Substitutions in a nanobody against an alphaproteobacterial endonuclease domain-containing protein

The binder covers a mostly helical surface of the target, an endonuclease domain-containing protein from Alphaproteobacteria. Arginines and acidic residues lie there alongside patches of small or hydrophobic side chains. Nothing here is measured: all structures and effects are predictions.

Target sequence: MSRISPITRSRARELRAEMTPQERQVWAGLRDMNRAMGTHFRRQAPIGPFIADFVDYGRRLVVEIDGGQHGGSDDAARDRFLRAQGFRVLRFWNSDVTGNLDGVLQVVLEAVEAR

Starting nanobody: QVQLVEYGGGSVQAGGYLRLSCVASGSISSIGSIGWYRQAPGKERELVASIFRLGLIIYADSVKGRFTISRDNAKNTVYLQMNSLKPEDTAVYYCAANLPGDFWNDYWGQGTQVTVSS

Here is the predicted structure of the unmutated complex.
Amino acid sequence: MSRISPITRSRARELRAEMTPQERQVWAGLRDMNRAMGTHFRRQAPIGPFIADFVDYGRRLVVEIDGGQHGGSDDAARDRFLRAQGFRVLRFWNSDVTGNLDGVLQVVLEAVEAR
Amino acid sequence: QVQLVEYGGGSVQAGGYLRLSCVASGSISSIGSIGWYRQAPGKERELVASIFRLGLIIYADSVKGRFTISRDNAKNTVYLQMNSLKPEDTAVYYCAANLPGDFWNDYWGQGTQVTVSS
Repeated sequence: MSRISPITRSRARELRAEMTPQERQVWAGLRDMNRAMGTHFRRQAPIGPFIADFVDYGRRLVVEIDGGQHGGSDDAARDRFLRAQGFRVLRFWNSDVTGNLDGVLQVVLEAVEAR
Repeated sequence: QVQLVEYGGGSVQAGGYLRLSCVASGSISSIGSIGWYRQAPGKERELVASIFRLGLIIYADSVKGRFTISRDNAKNTVYLQMNSLKPEDTAVYYCAANLPGDFWNDYWGQGTQVTVSS
């Protein structure tokens, strides 16, 4: 019998589906924007070699939620690539989301409306 | 667990107004958002307005300036004031809440009919 069992596949599925609590909070707002305003935010979406936390491809808007553990040079290279592809990148700390979700969503909403 | 009950639906002529209430039972003090959806015959359910814990509001473009969502935490109630009603506002209106611990499901009321005649 294979050592890659149903338990292992279930754990892999859980890891792939996992969003942080902060990402879930932001997603609730982006989902509402999709439903109300015709945005098309998607979760964990590819852009070139990178996976964005949230992206609306049509509006070329990326929303990134960051735990504060990333090095600045890696983020800078990623941001340059995304911007070269025409994406606007909005980056928030986990603490911003935890302390002021409404403010985070307001910034995103303003970006959506400004195009 | 949250139970939601809608009140205030009815029939009115175009240009009229209605106020819907969504009364919640259970623990809504920490919900992520609560709001109003509507579904017209043959159409998909659409978000009309939602309100977040600290007061951010999202409106559908079709209702901005005509509808106002509000929340009374003491009464555990969310309201939708609907002014300048149009026949295209005719739908079943549902209250819904998204709870942070249950991101796969929204909790829904049974709905209340709003009919706007020309």

Numbering runs sequentially along each chain, without an antibody numbering scheme. Every substitution is in the binder, and each variant is built on and compared with the template, meaning the best design so far.

Variant 1. With S33D, the binder is predicted to grip the target worse. S33 in CDR1 only grazes the target's D32, and the variant has no reliable docked position. Putting one carboxylate beside another is a plausible cause.

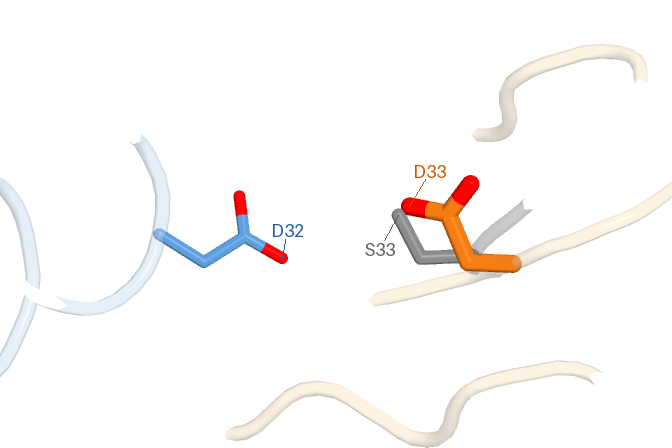
S33D overlaid on the template's pose near target D32, with the old side chain gray, the new one orange and target residues blue. These views use one predicted model apiece and draw its polar contacts as dashes; the text follows the consensus of the predictions, so the two can differ.

Variant 2. The binder with L54K, L56I and D106G is predicted to underperform the template. In CDR2, both leucines pack against the target's D102 and hydrogen-bond to it through the backbone, with L56 also reaching target L105 and Q106. D106 in CDR3 pairs with target R31. Glycine cannot make that salt bridge, but with no convincing complex, the blame cannot be assigned.

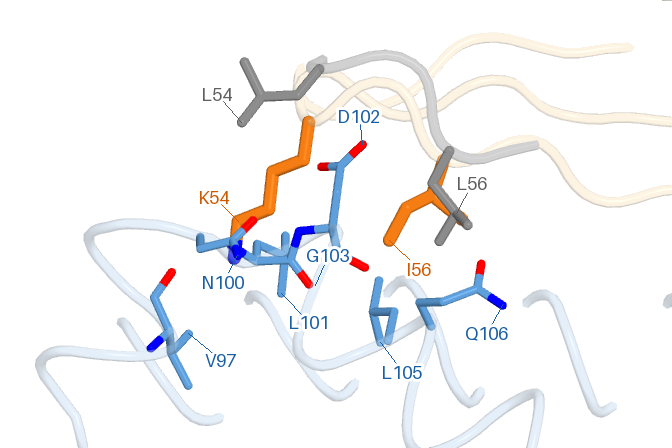
L54K and L56I overlaid on the template's pose near target D102, L105 and Q106.

Variant 3. F52S with N98D disfavors binding in the model. F52 in CDR2 rests on the target's A28, G29 and L105, while N98 in CDR3 just brushes target A28 and R31. The variant does not dock reliably. Serine would leave that nonpolar patch uncovered, though the aspartate may contribute too.

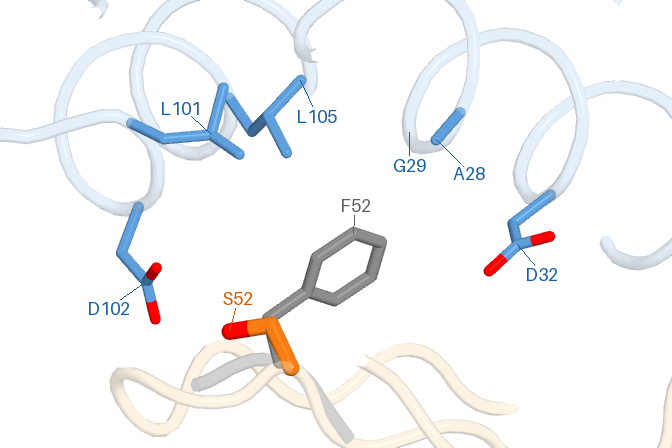
F52S overlaid on the template's pose near target A28, G29 and L105.

Variant 4. Here's what L54R, N98T and D106E do to this binder: they raise predicted affinity greatly. R54 keeps the leucine's contacts with target D102 and adds a hydrogen bond to the backbone of target G99. E106, one methylene longer than aspartate, forms salt bridges with target R35 as well as R31. T98 stays marginal, near target R31. The added polar contacts are a likely explanation, although no substitution is tested alone. All three enter the template.

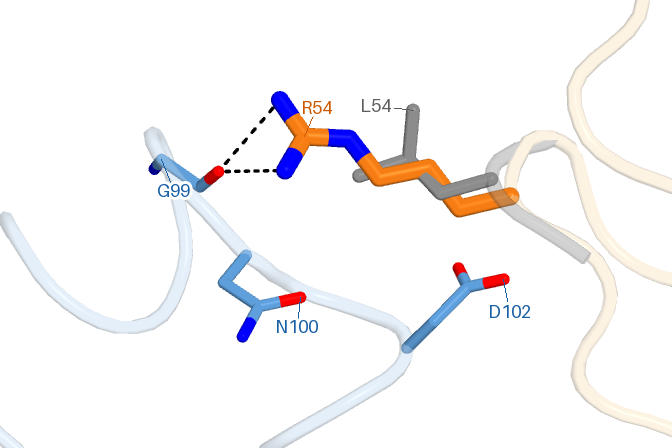
L54R beside target G99, N100 and D102.

Variant 5. Computationally, the binder carrying S50K and I58V binds far less well than the template. In CDR2, S50 hydrogen-bonds to the target's D32, and I58 lies against target M33 and M37. No dependable complex emerges. Lysine complements aspartate in charge but may be too long for the space, and valine offers the methionines less surface.

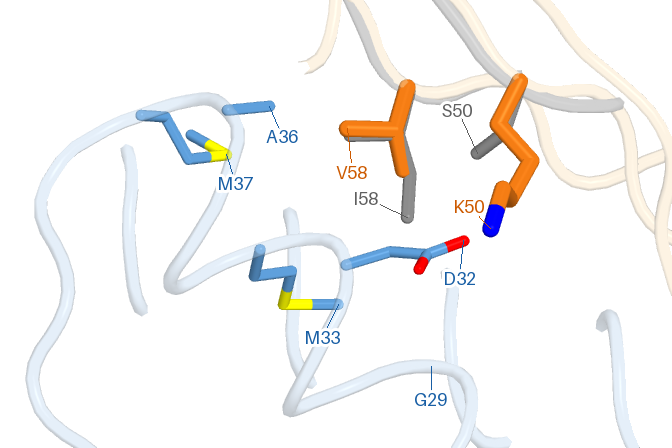
S50K and I58V overlaid on the template's pose near target D32, M33 and M37.

Variant 6. In the W104N variant, predicted recognition of the target is essentially intact. W104 in CDR3 only skims the target's R16 and R43. Asparagine makes no lasting contact, and the neighboring F103 comes off target W27. The indole seems to contribute little in this template, but with no gain from replacing it, W104 stays.

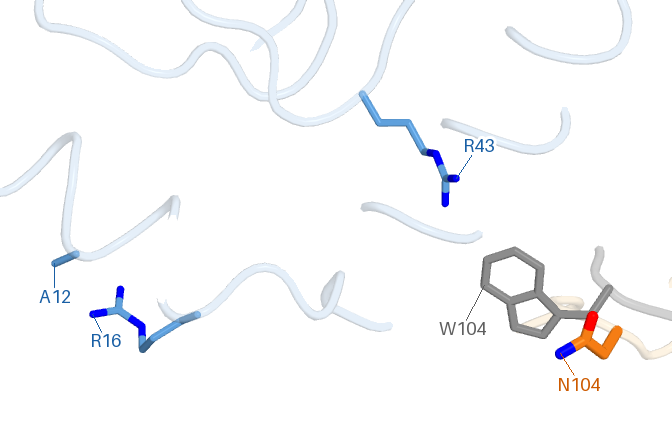
W104N near target A12, R16 and R43.

Variant 7. With F52A, the binder is expected to grip the target far worse. The ring that covers target A28, G29 and L105 shrinks to a methyl group, and the model cannot place the binder with confidence. This lone substitution shows that F52 matters, probably because it fills the space over those small target residues.

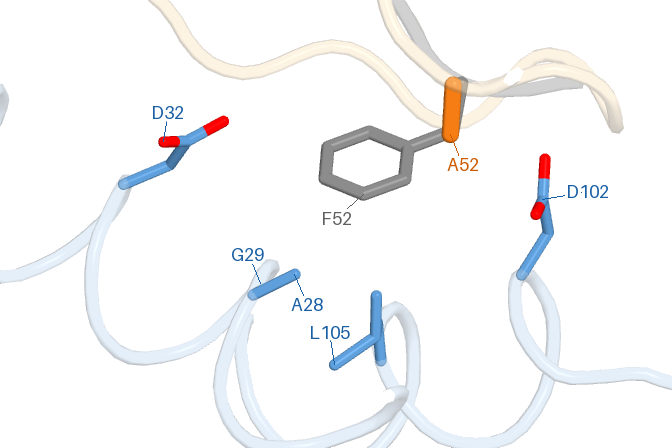
F52A overlaid on the template's pose near target A28, G29 and L105.

Variant 8. The binder with S50N falls far short of the template in predicted binding. Serine's hydroxyl bonds to target D32, whereas the variant has no trustworthy docking. Asparagine can also donate hydrogen bonds, so the site seems to need serine's size or geometry as well as polarity.

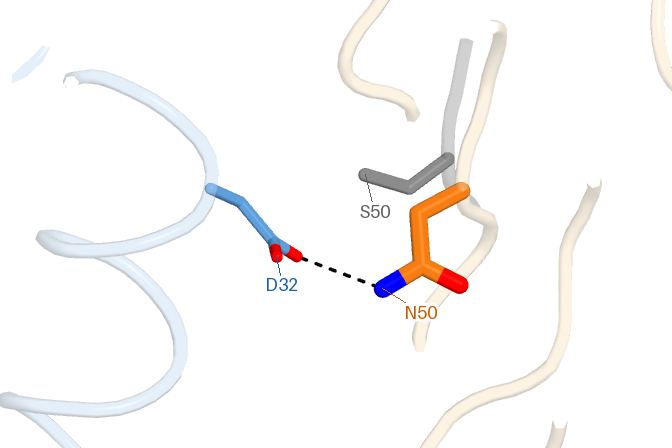
S50N near target D32.

Variant 9. Together, R54Y, L56H and I57F in CDR2 strongly disfavor modelled binding. Tyrosine removes the guanidinium near target G99 and D102, histidine replaces a leucine nestled against target L105 and Q106, and I57 has only a glancing contact with target L109. The binder's placement becomes uncertain, and any of the new rings could be responsible.

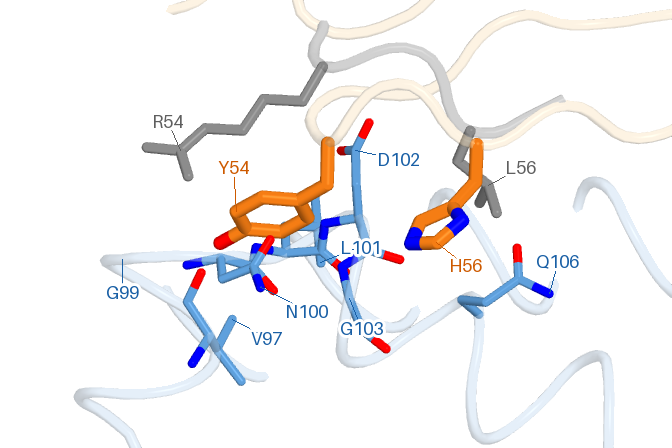
R54Y and L56H overlaid on the template's pose near target G99, D102 and Q106.

Variant 10. Swapping two CDR3 residues, with P100G and G101P, raises predicted affinity. Position 100 has no stable contact before or after. G101 only grazes target R24, whereas P101 makes a backbone hydrogen bond to target Q25. The binder's own D102 now packs and forms a salt bridge with target R24. Its F103 moves onto target Q25, giving up R24, W27 and a backbone bond to R31. Moving the rigid proline probably reshapes the loop, and both substitutions join the template.

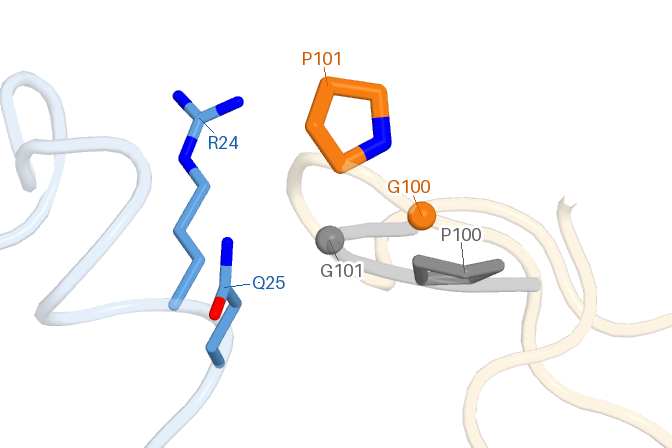
P100G and G101P beside target R24 and Q25.

Variant 11. Computationally, the binder carrying F52V and R54K compares very unfavorably with the template. F52 now sits on target G29, L101 and L105, and R54 bonds to target G99 and D102. No credible binding mode remains. Valine's smaller size fits the earlier losses at position 52, though lysine, which keeps the charge without arginine's hydrogen-bonding geometry, may share the blame.

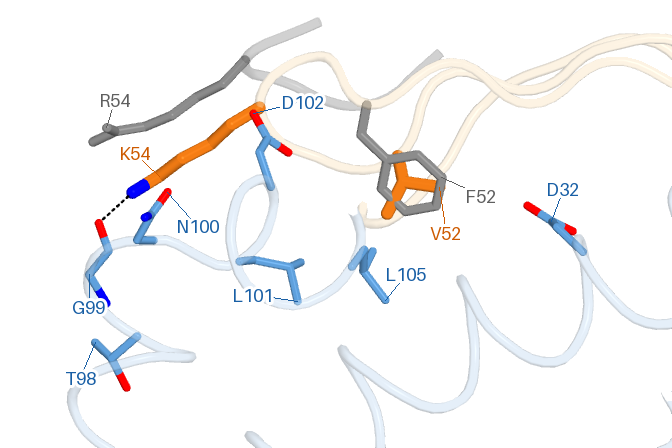
F52V and R54K near target G99, L101, D102 and L105.

Variant 12. In the F52Y and I57M variant, predicted recognition is much poorer. Y52 gains a hydrogen bond to target D32 and keeps L105, but no longer packs against target G29 or L101. M57, like isoleucine, hardly meets target L109. The binder's D61 and W104 pick up target M37 and M19 respectively, while I58 loses target M37 and CDR3 loses its P101 bond to target Q25 and some packing on target R24. The hydroxyl may displace the ring; in any case, the new bond does not rescue the pair.

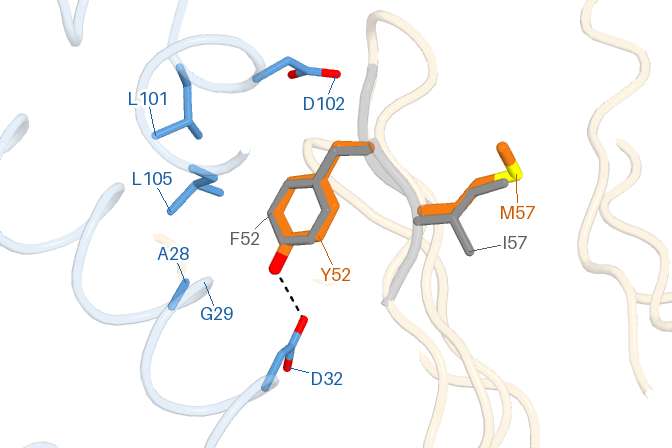
F52Y and I57M, with target G29, D32, L101 and L105.

Variant 13. With F103P, the binder is predicted to grip the target better. F103 lies against target Q25, A28 and L101, whereas P103 packs on R24 and A28 and restores the backbone bond to R31. The binder's W104 settles onto target R16 and M19, and F52 regains target A28. In exchange, P101 lets go of target Q25 and the binder's D102 leaves target R24. Proline may hold the loop in a better-fitting shape, even at the cost of a salt bridge. F103P is carried forward.

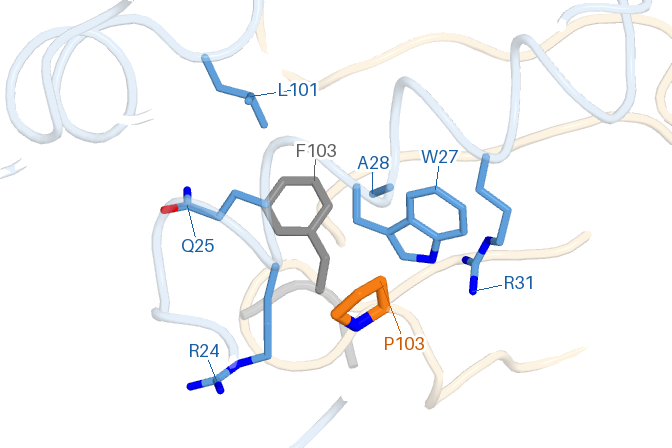
F103P among target R24, Q25, A28 and R31.

Variant 14. The binder with R54Q, G100Q and P103T is predicted to underperform the template badly. Q54 holds target D102 but loses the bond to G99. T103 keeps target A28 and R31 but drops R24, and Q100, much like the glycine, stays at the fringe of target Q25, also brushing L101. The binder shifts, and W104 leaves target R16. Weaker anchoring by both loops may explain the loss.

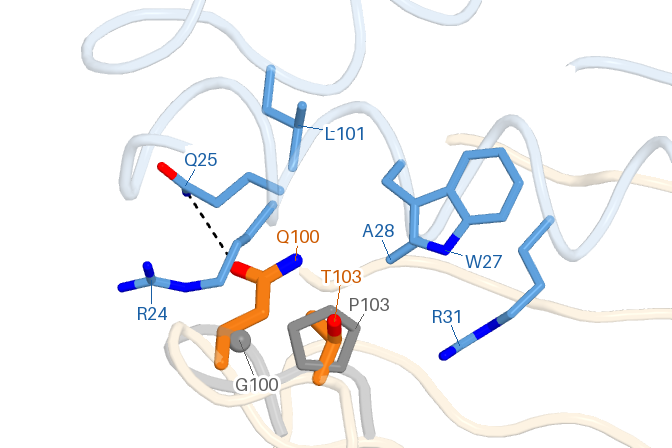
G100Q and P103T near target R24, Q25, A28 and R31.

Variant 15. Combining G55D, I58F and P103S heavily disfavors predicted binding. G55 makes a backbone bond to target D102, I58 fits against target D32, M33 and M37, and P103 meets target R24, A28 and R31. The variant finds no reliable position. Charge repulsion at 55, crowding at 58 and a looser CDR3 are all possible causes.

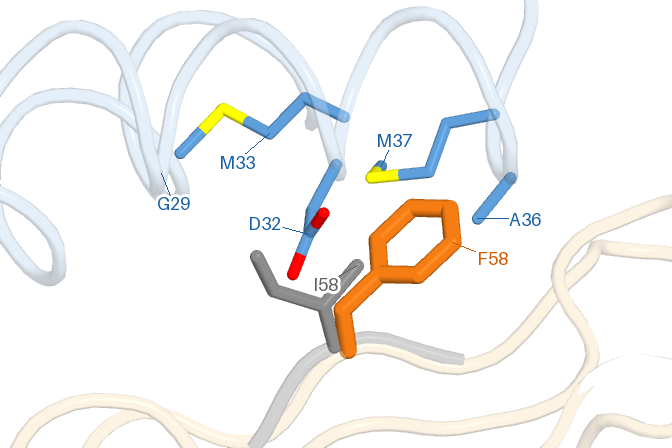
I58F overlaid on the template's pose near target D32, M33 and M37.

Variant 16. Here's what G55K does: it sharply lowers expected affinity. Glycine's backbone bonds to target D102, and with lysine the docking becomes uncertain despite the complementary charge. Variants with either charge here lose, suggesting that this turn needs glycine's backbone freedom or lacks room for a side chain.

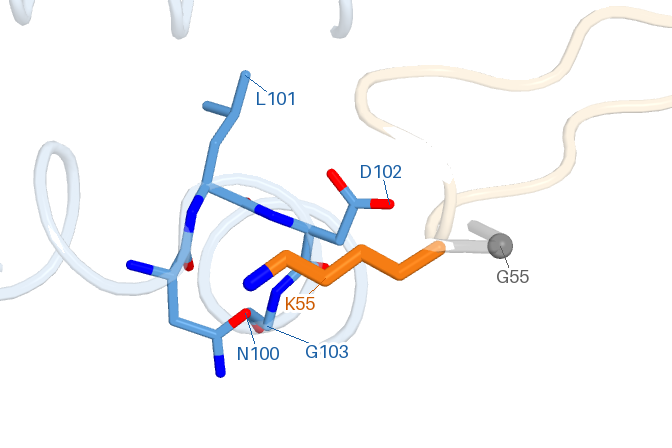
G55K overlaid on the template's pose near target N100, L101 and D102.

Variant 17. Computationally, the binder carrying S33E, F52L and G100L binds much more weakly than the template. S33 and G100 lie at the edges of target D32 and Q25 respectively, while F52 covers target A28, G29 and L105. No clear complex forms. An acid near target D32 and the loss of the flat ring both echo earlier losses, but their effects cannot be separated.

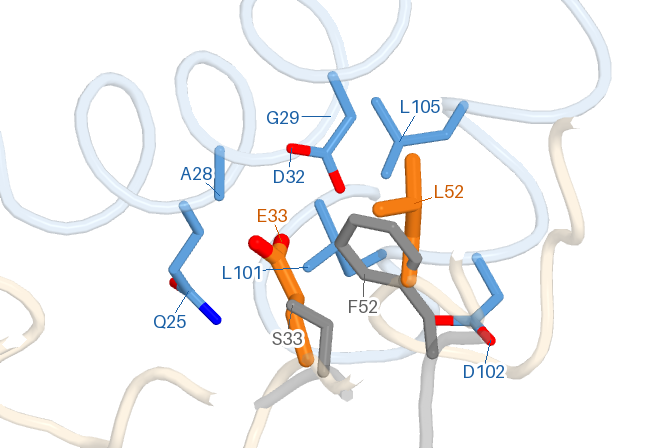
S33E and F52L overlaid on the template's pose near target A28, G29, D32 and L105.

Variant 18. In the S33P, S50I and Y59T variant, modelled recognition is far poorer. S33 and Y59 make only slight contact, with target D32 and with target A36 and M37 respectively, while S50 hydrogen-bonds to target D32. The binder has no dependable placement. Bulky, nonpolar isoleucine cannot replace that bond and is a likely culprit, although proline could also distort the backbone.

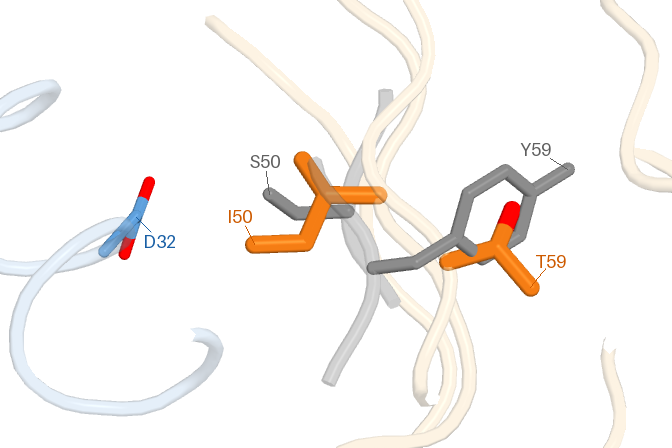
S50I and Y59T overlaid on the template's pose, with target D32.

Variant 19. With Y59H, the binder is predicted to grip the target about the same. Either ring at this CDR2 position only skirts target A36 and M37, and the binder's I58 adds a contact with target G29. The position appears peripheral enough to tolerate the exchange, and the template keeps Y59.

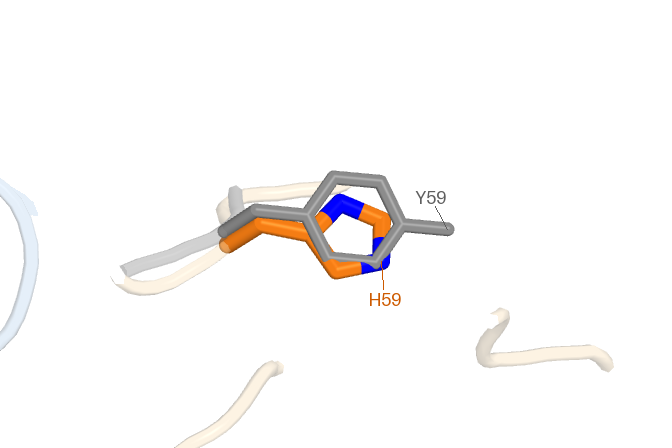
Y59H, with no target residue close enough to be drawn.

The best design overall is variant 13, which carries L54R, N98T, P100G, G101P, F103P and D106E. It is predicted to bind far better than the starting nanobody, with a confidently modelled interface.

Final nanobody: QVQLVEYGGGSVQAGGYLRLSCVASGSISSIGSIGWYRQAPGKERELVASIFRRGLIIYADSVKGRFTISRDNAKNTVYLQMNSLKPEDTAVYYCAATLGPDPWNEYWGQGTQVTVSS

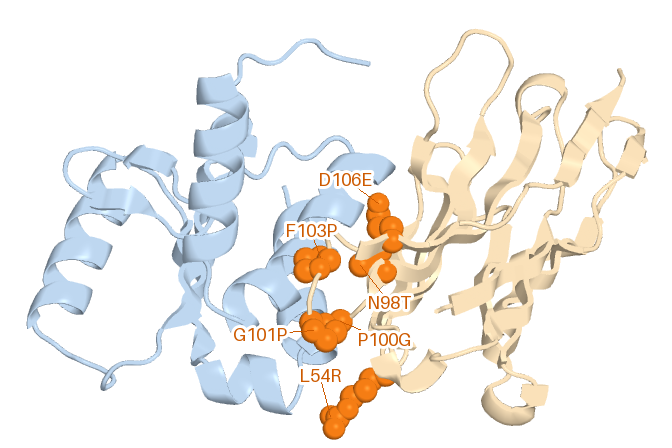
The whole final complex, with the target pale blue, the binder pale orange and side chains that differ from the start as orange spheres.

So what does this target want? In CDR2, the predictions favor a small hydroxyl at 50 for target D32, phenylalanine at 52 over target A28, G29 and L105, and glycine at 55 beside target D102. Each is supported by a lone substitution. Evidence from combined changes also favors arginine at 54, reaching target G99, and the existing hydrophobic L56 and I58, against target L105 and M33/M37 respectively.

In CDR3, the predictions favor proline at 103, the G100–P101 pair and, as part of a combined change, glutamate at 106 between target R31 and R35. W104 ends up packed against target R16, M19, R24 and W27, but is not retested in that arrangement. The framework contacts are untested: Y37 and L47 meet target R35, A60 and D61 meet target A36, and K64 pairs with target E113.

The predictions argue against acids at binder position 33, larger residues at 50, and replacing F52 or G55. They also give no support to adding a lysine simply because a target aspartate is nearby: fit seems to matter as much as charge.